Designing a minibinder against ribosomal RNA small subunit methyltransferase J

The target is ribosomal RNA small subunit methyltransferase J from Alphaproteobacteria.

Target sequence: MDFVNGAVAHRLRFGGGRGQDIAKAMGLRGGKTPNIIDATAGLGRDSFLLASLGAQVTMIERSEKMHALLVQGMERAAAEGGELREIIGRMTLLKGDAKDLLPEVSGEAILIDPMHPPRKSSALVKLELRQVREIVGNDDDAADLVRLALRHALNRVVLKWPAKADPIQGIRPCTHQILGKTTRYDVFMTGQG

Starting binder: DAKEMKKLIEELKGNPTTFGMWFLMMLFQDFLEENEDDDEEDEEEIEEVVKMFEKLLKKFMSQ

Co-folded model of the target and the binder:
């Protein structure tokens, strides 16, 4: 268990600029801890990071295999006690399709990560990561999910996108962007209208 | 980095747990994203790490 106690957990919680970028995008400024919906939980990496910063996160994952892995991982992490238990305690996992569940849940900010393939290298297509990628689909599927999220988010929708990619097609322009090296967060502020 | 990932993969290989595997998968995803640029530097070292991880994952999932 050595590798899960120290450097690993610390790296995931404090992972450089990514933690600052996603926190800014999701609205965690000034000590605010919004209620977040992670519509595409995947491995739960972003949800874990946001929960470690104090946010309450409702995670949606439709893959049976990935959902089972998340359940087991989260249960084992909580069993470590201390700060990990507190972080996991802010994470709620729902099984299902985000298109079905978003109308049923309430959140201030909705995070969408369509899990775009890595740059041209096919070496990054892995058996288990491939299962996570199946819920992303093409750009048309991502746009439909963003449009649905825009109707239900109380404050914002945050789209995780490749930093160098053109804006998602078929959606109004985002309000602003948080730029990282390989990842961009396109932020769509929603009016209460 | 690649050296640290190799060390973590070997450590988990010796004591495989679902919790450890979950965290390693998250770290591996970060590793891939941090090395996802237009530059092809270190591609061979990155591929070595990927192969090591695939072997571990395949073994773990077969049980």
């Amino acid at each position: 268990m050595d590798f899960v106690n120290g450097a690993v957990a610390h790296r995931l919680r404090f992972g450089g600029g990514r933690g600052q970028d996603i926190a800014k995008a999701m609205g965690l400024r000034g000590g605010k801890t919004p209620n977040i919906i992670d519509a595409t939980a995947g491995l739960g990496r972003d949800s874990f990071l946001l929960a470690s910063l104090g946010a309450q996160v409702t995670m949606i994952e439709r893959s049976e295999k990935m959902h089972a892995l998340l359940v087991q991982g989260m249960e084992r992490a909580a069993a470590e006690g201390g700060e990990l238990r507190e972080i996991i305690g802010r994470m709620t996992l729902l099984k299902g399709d985000a298109k079905d569940l978003l109308p049923e849940v309430s959140g201030e900010a909705i995070l969408i990560d369509p899990m775009h393939p890595p740059r041209k290298s096919s070496a990054l297509v892995k058996l288990e990561l491939r299962q996570v990628r199946e819920i992303v689909g093409n750009d048309d599927d991502a746009a439909d999910l963003v449009r649905l999220a825009l109707r239900h988010a109380l404050n914002r929708v945050v789209l995780k996108w490749p930093a160098k990619a053109d804006p998602i097609q078929g959606i109004r322009p985002c309000t602003h962007q948080i730029l990282g090296k390989t990842t961009r967060y396109d932020v769509f502020m929603t009016g209460q209208g | 980095d690649a050296k640290e990932m190799k060390k973590l993969i070997e450590e988990l290989k010796g004591n495989p747990t679902t919790f450890g595997m979950w965290f390693l998968m998250m770290l591996f995803q970060d590793f891939l994203e941090e090395n996802e640029d237009d530059d092809e530097e270190d591609e061979e070292e990155i591929e070595e790490v990927v192969k090591m991880f695939e072997k571990l994952l395949k073994k773990f999932m077969s049980q």

Every structure and every effect on binding described here comes from a computer prediction, not a measurement.

Q: With the starting binder as the reference, what does L12F+M25R do?

A: It gives a much poorer predicted binder. In the reference, binder Leu12 rests on target Phe3, and binder Met25 on target Leu43 and Leu69. The mutant cannot be placed reliably. A charged arginine probably suits those leucines badly, though either mutation could be responsible.

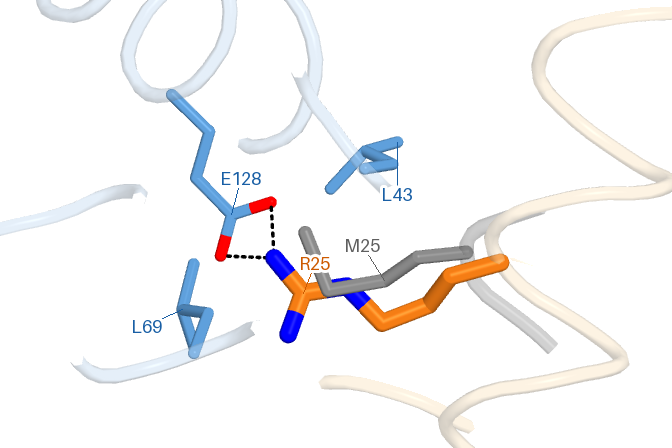
M25R is shown with the old side chain in gray, the new one in orange, and target Leu43, Leu69 and Glu128 in blue. Only one of the repeated predictions is pictured each time, with dashes for its possible hydrogen bonds; the discussion ignores those that don't recur across predictions.

Q: How does W22M+E54F fare?

A: This is a poorer predicted binder, with an uncertain placement. Binder Trp22 lies against target Leu70, Gly73 and Met74 and hydrogen-bonds to the Leu43 backbone, whereas binder Glu54 only grazes the target. Methionine lacks both the broad ring and its hydrogen-bond donor, making W22M the likelier cause.

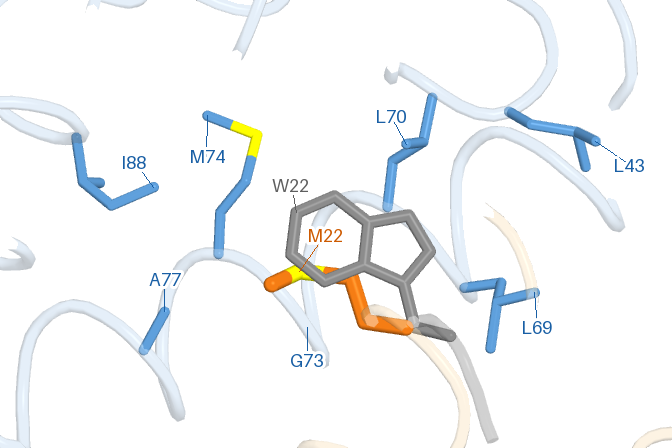
W22M is shown with target Leu43, Leu70, Gly73 and Met74.

Q: What about E11D+M26G+E33D+E54Q?

A: The design is a far poorer predicted binder and finds no dependable position. Binder Glu11 and Glu54 hardly reach the target, but its Met26 contacts target Leu12 and Arg45, and its Glu33 forms salt bridges with target Arg18 and Arg45. Glycine removes a packing side chain, and the shorter aspartate may fall short of the arginines.

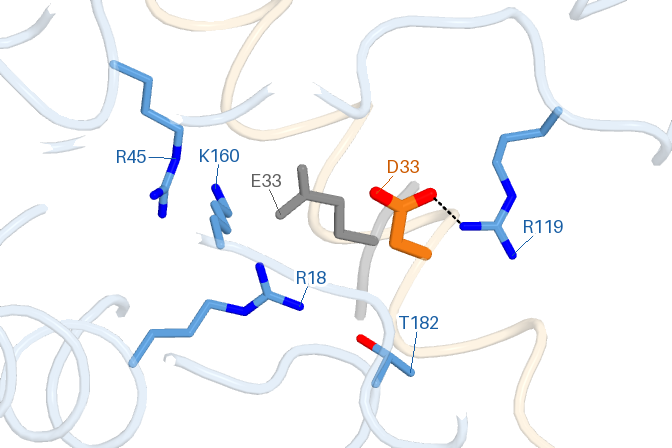
E33D appears beside target Arg18, Arg45 and Lys160.

Q: What follows from L12F+W22I+E34L+M61N?

A: A much poorer predicted binder results, with no trustworthy arrangement. Isoleucine cannot make the hydrogen bond of binder Trp22 or match its flat surface. Binder Leu12 and Met61, which touch target Phe3 and Lys65 respectively, change too, so the blame may be shared.

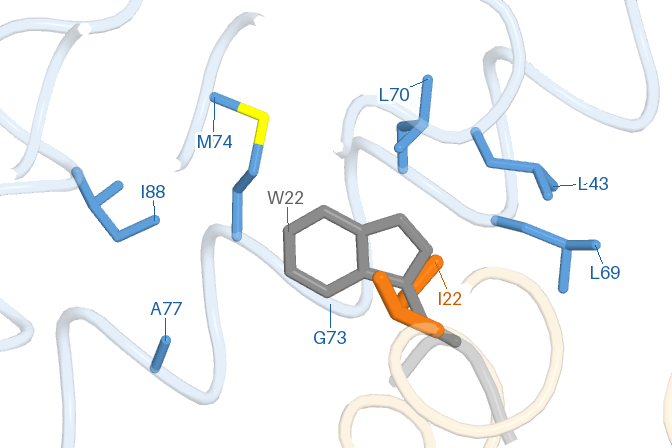
W22I is drawn with target Leu43, Leu70, Met74 and Ile88.

Q: What does L57N do alone?

A: It is about as good a predicted binder as the reference, and is not kept. Neither leucine nor asparagine at this spot in the binder's third helix touches the target consistently, which may explain the tolerance.

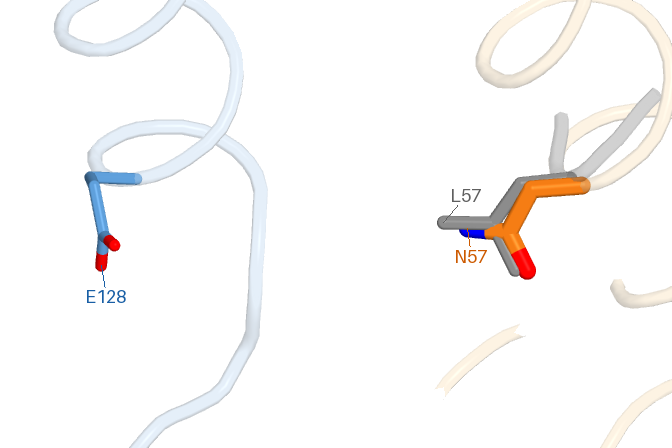
L57N is shown with target Glu128.

Q: How does E4Y+F23G+Q29Y+E33L compare?

A: It is a poorer predicted binder whose placement is unclear. The binder gives up Phe23, which nestles against target Ala9, Leu12 and Phe48, along with the acids that pair with target Arg11, Arg18 and Arg45. Lost nonpolar contact and lost charge pairing could both contribute.

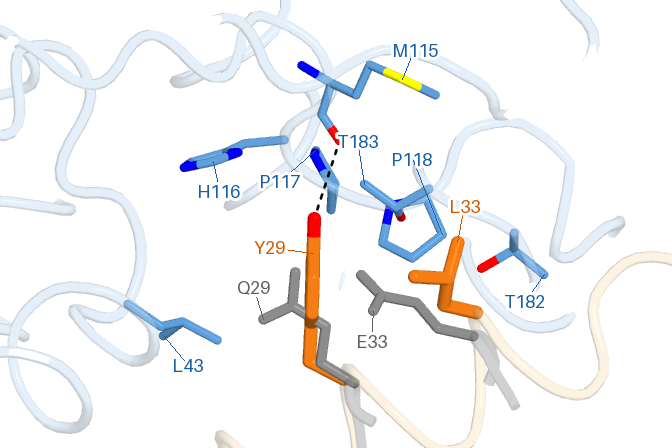
Q29Y+E33L appears with target Leu43, Pro118, Thr182 and Thr183.

Q: And E4N+Q29M+D30N+E33Q?

A: This makes a far poorer predicted binder, without a settled position. In the reference, binder Glu4 pairs with target Arg11, and binder Asp30 and Glu33 with target Arg18 and Arg45. Amides keep roughly the shapes of these acids but not their charge, suggesting that this basic patch needs some negative charge opposite it.

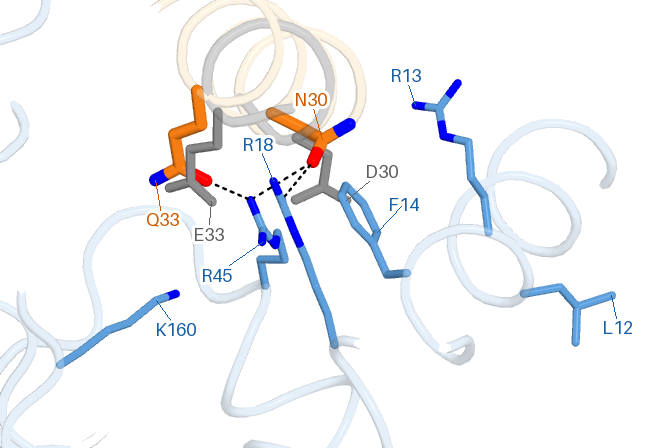
D30N+E33Q is shown with target Arg18, Arg45 and Lys160.

Q: What happens with L8V+M26W+D39Y+E47S?

A: The result is a poorer predicted binder with no reliable fit. Binder Asp39 and Glu47 have no lasting target contacts to lose. Valine shortens binder Leu8, which meets target Phe3 and Val8, while tryptophan may be too bulky where binder Met26 lies against target Leu12 and Arg45.

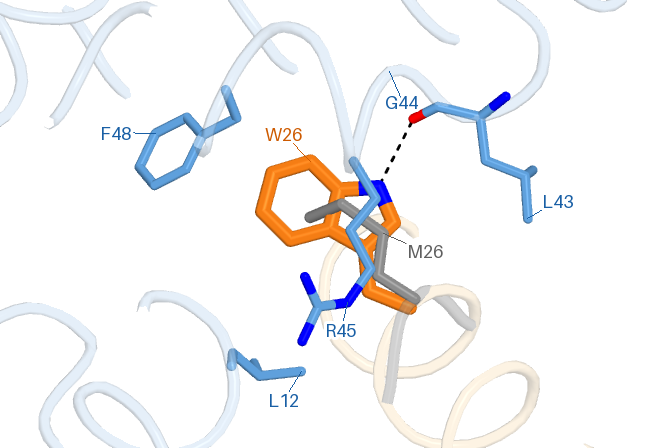
M26W is drawn with target Leu12, Leu43, Arg45 and Phe48.

Q: What is the effect of F28S?

A: It yields a poorer predicted binder that cannot be positioned with confidence. Binder Phe28 has no consistent target contact in the reference, so the contacts do not explain this. The ring may help hold the binder's own helices together.

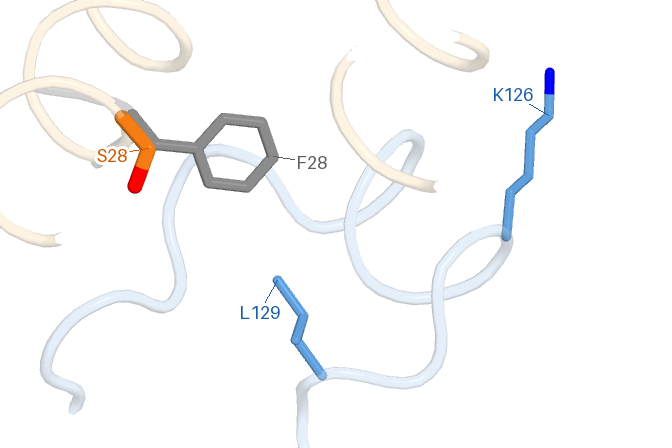
F28S is shown with target Lys126 and Leu129.

Q: How does F19I fare?

A: It is a better predicted binder and becomes the reference. In the second helix, binder Ile19 keeps the old contacts with target Val4, Arg76 and Ala77 but leaves Glu80. Binder Phe28 now meets target Val125, and binder Glu33 adds a salt bridge to target Lys160 and a backbone hydrogen bond to Thr182. A smaller nonpolar side chain may let the helix seat better.

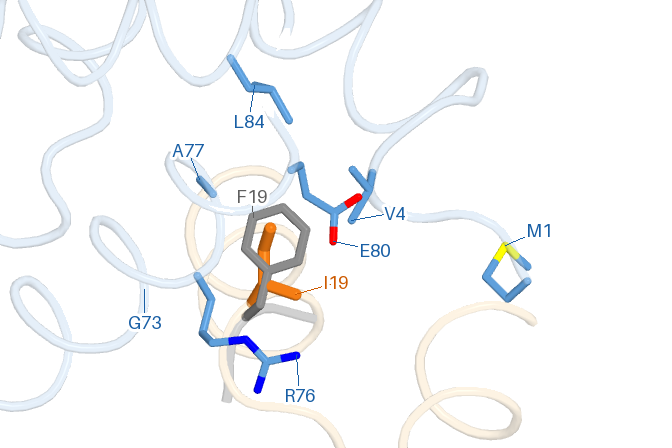
F19I appears with target Val4, Arg76, Ala77 and Glu80.

Q: What does E54D+F60Y do?

A: This is a better predicted binder, and both mutations are carried forward. In the third helix, binder residue 54 leaves target Leu124 and sits near the like-charged Glu128. Binder Tyr60 only brushes target Leu69, where phenylalanine made firm contact. These changes do not explain the gain, although binder Trp22 and Met61 newly reach target Phe48 and Leu69, respectively.

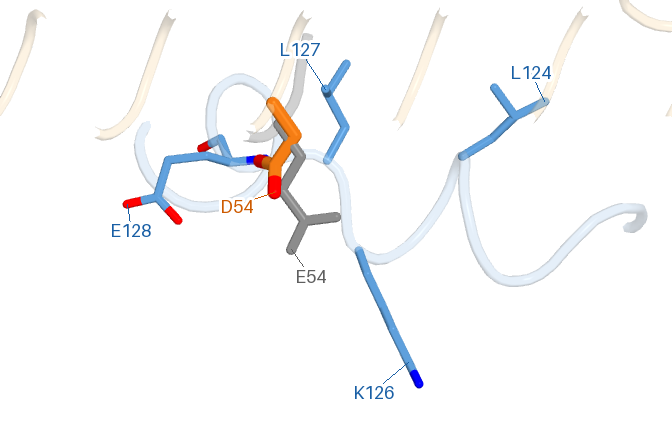
E54D is shown with target Leu124, Lys126, Leu127 and Glu128.

Q: What about L27F+D30G+E34L+K58H?

A: It is a much poorer predicted binder. Binder Phe27 keeps leucine's contacts with target Val8, Arg11 and Leu12. However, D30G removes salt bridges to target Arg18 and Arg45, and E34L removes the pairing with target Arg11. Losing these acids without replacement is a plausible cause, and glycine may also loosen the helix.

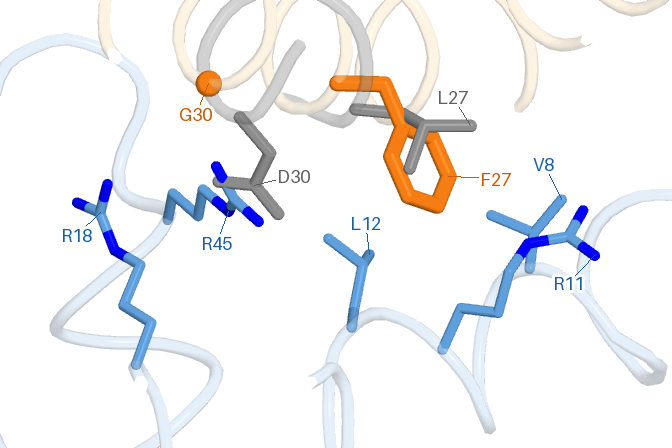
L27F+D30G is drawn with target Val8, Arg11, Leu12, Arg18 and Arg45.

Q: How does L8V+M26G+L27F+Y60R compare?

A: A far poorer predicted binder emerges, with no dependable placement. In the reference, binder Met26 covers target Leu12, Arg45 and Phe48, while binder Leu8 and Leu27 both touch target Val8. Every design that replaces Met26 has done worse, which points to that side chain, though none changes it alone.

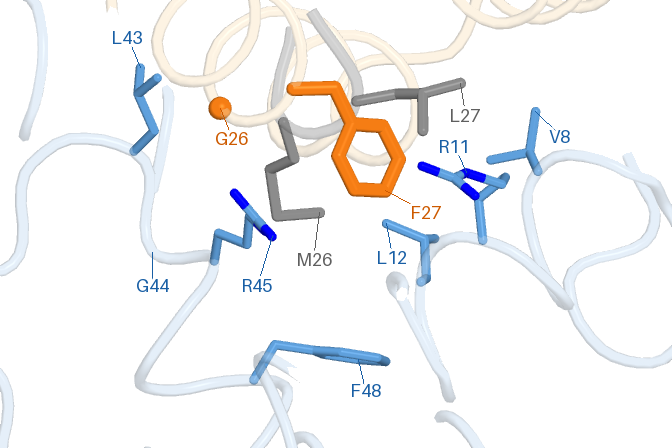
L27F+M26G appears with target Val8, Leu12, Arg45 and Phe48.

Q: What happens with Q29E+D30Q+E47D+K58E?

A: The design is a better predicted binder and takes over as the reference. Binder residue 30 loses its salt bridges, but the binder shifts so that its new Glu29 and its Glu33 pair with target Arg45. The negative charge can apparently move along the helix. Binder Asp47 also pairs with target Lys120, and binder Glu58 gains contact with target Ala123, so no single mutation can take the credit.

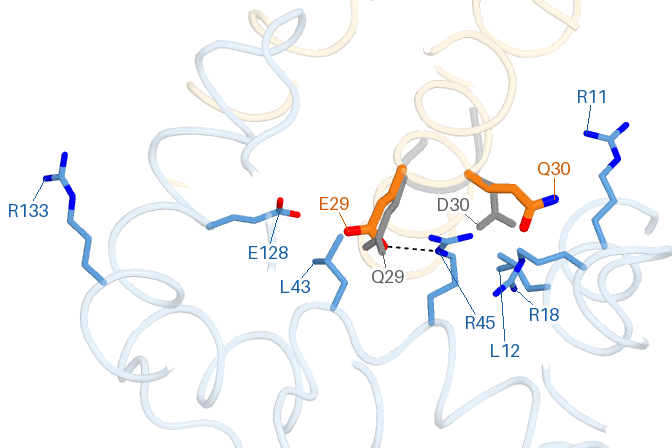
Q29E+D30Q is shown with target Arg18, Leu43, Arg45 and Glu128.

Q: What does E11L+T18S+G20N+M25A do?

A: It gives a better predicted binder, which becomes the reference. Binder Ser18 gains a hydrogen bond to the backbone of target Gln72, and binder Asn20 bonds to target Asn5, where glycine only skimmed Phe3. Binder Ala25 keeps target Leu43 but releases Leu69. Binder residue 11 loses its bond to target Met1, and binder Leu8 also loses its contacts. The new hydrogen bonds may outweigh these losses.

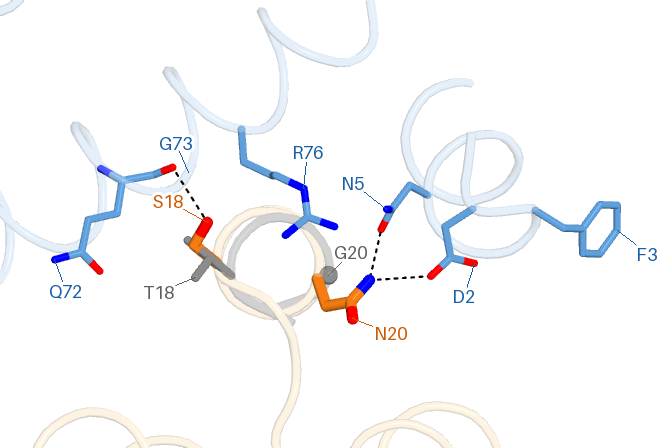
T18S+G20N is drawn with target Phe3, Asn5, Gln72 and Arg76.

The best design overall carries E11L+T18S+F19I+G20N+M25A+Q29E+D30Q+E47D+E54D+K58E+F60Y. It is a far better predicted binder than the start, with a confidently modelled interface.

Final binder: DAKEMKKLIELLKGNPTSINMWFLAMLFEQFLEENEDDDEEDEEEIDEVVKMFDKLLEKYMSQ

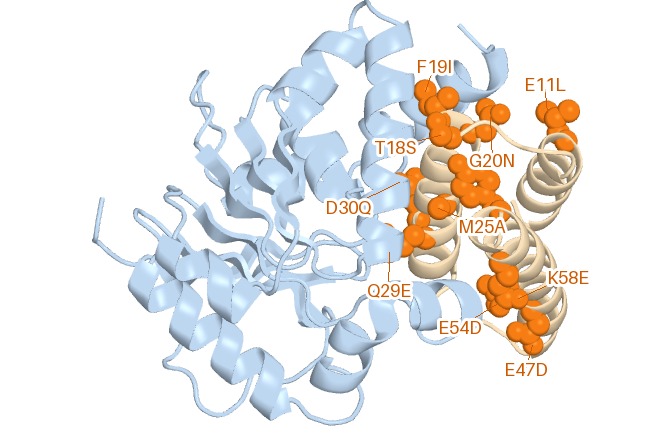
The whole final complex shows the target in pale blue, the binder in pale orange, and side chains that differ from the start as orange spheres.

The predictions favor a nonpolar face on the binder's second helix. Its Trp22 sits among target Leu69, Leu70, Met74, Ile88 and Met91 while bonding to the Leu43 backbone. Binder Phe23, Met26 and Leu27 cover the patch around target Val8, Leu12 and Phe48. Isoleucine is preferred to phenylalanine at binder position 19, the only gain traced to a single mutation.

Around that face, the favored binder has small hydrogen-bonding residues at 18 and 20, and acids at 29 and 33 facing target Arg45. Its Phe28 and third helix, including Asp54 and Glu58, meet the target stretch from Lys120 to Leu127.

The predictions argue against serine at binder position 28. Less certainly, since these mutations came in combinations, they also disfavor replacing the binder's Trp22 or Met26, putting glycine at 23 or 30 or arginine at 25, and removing acids opposite the target's arginines without supplying another nearby.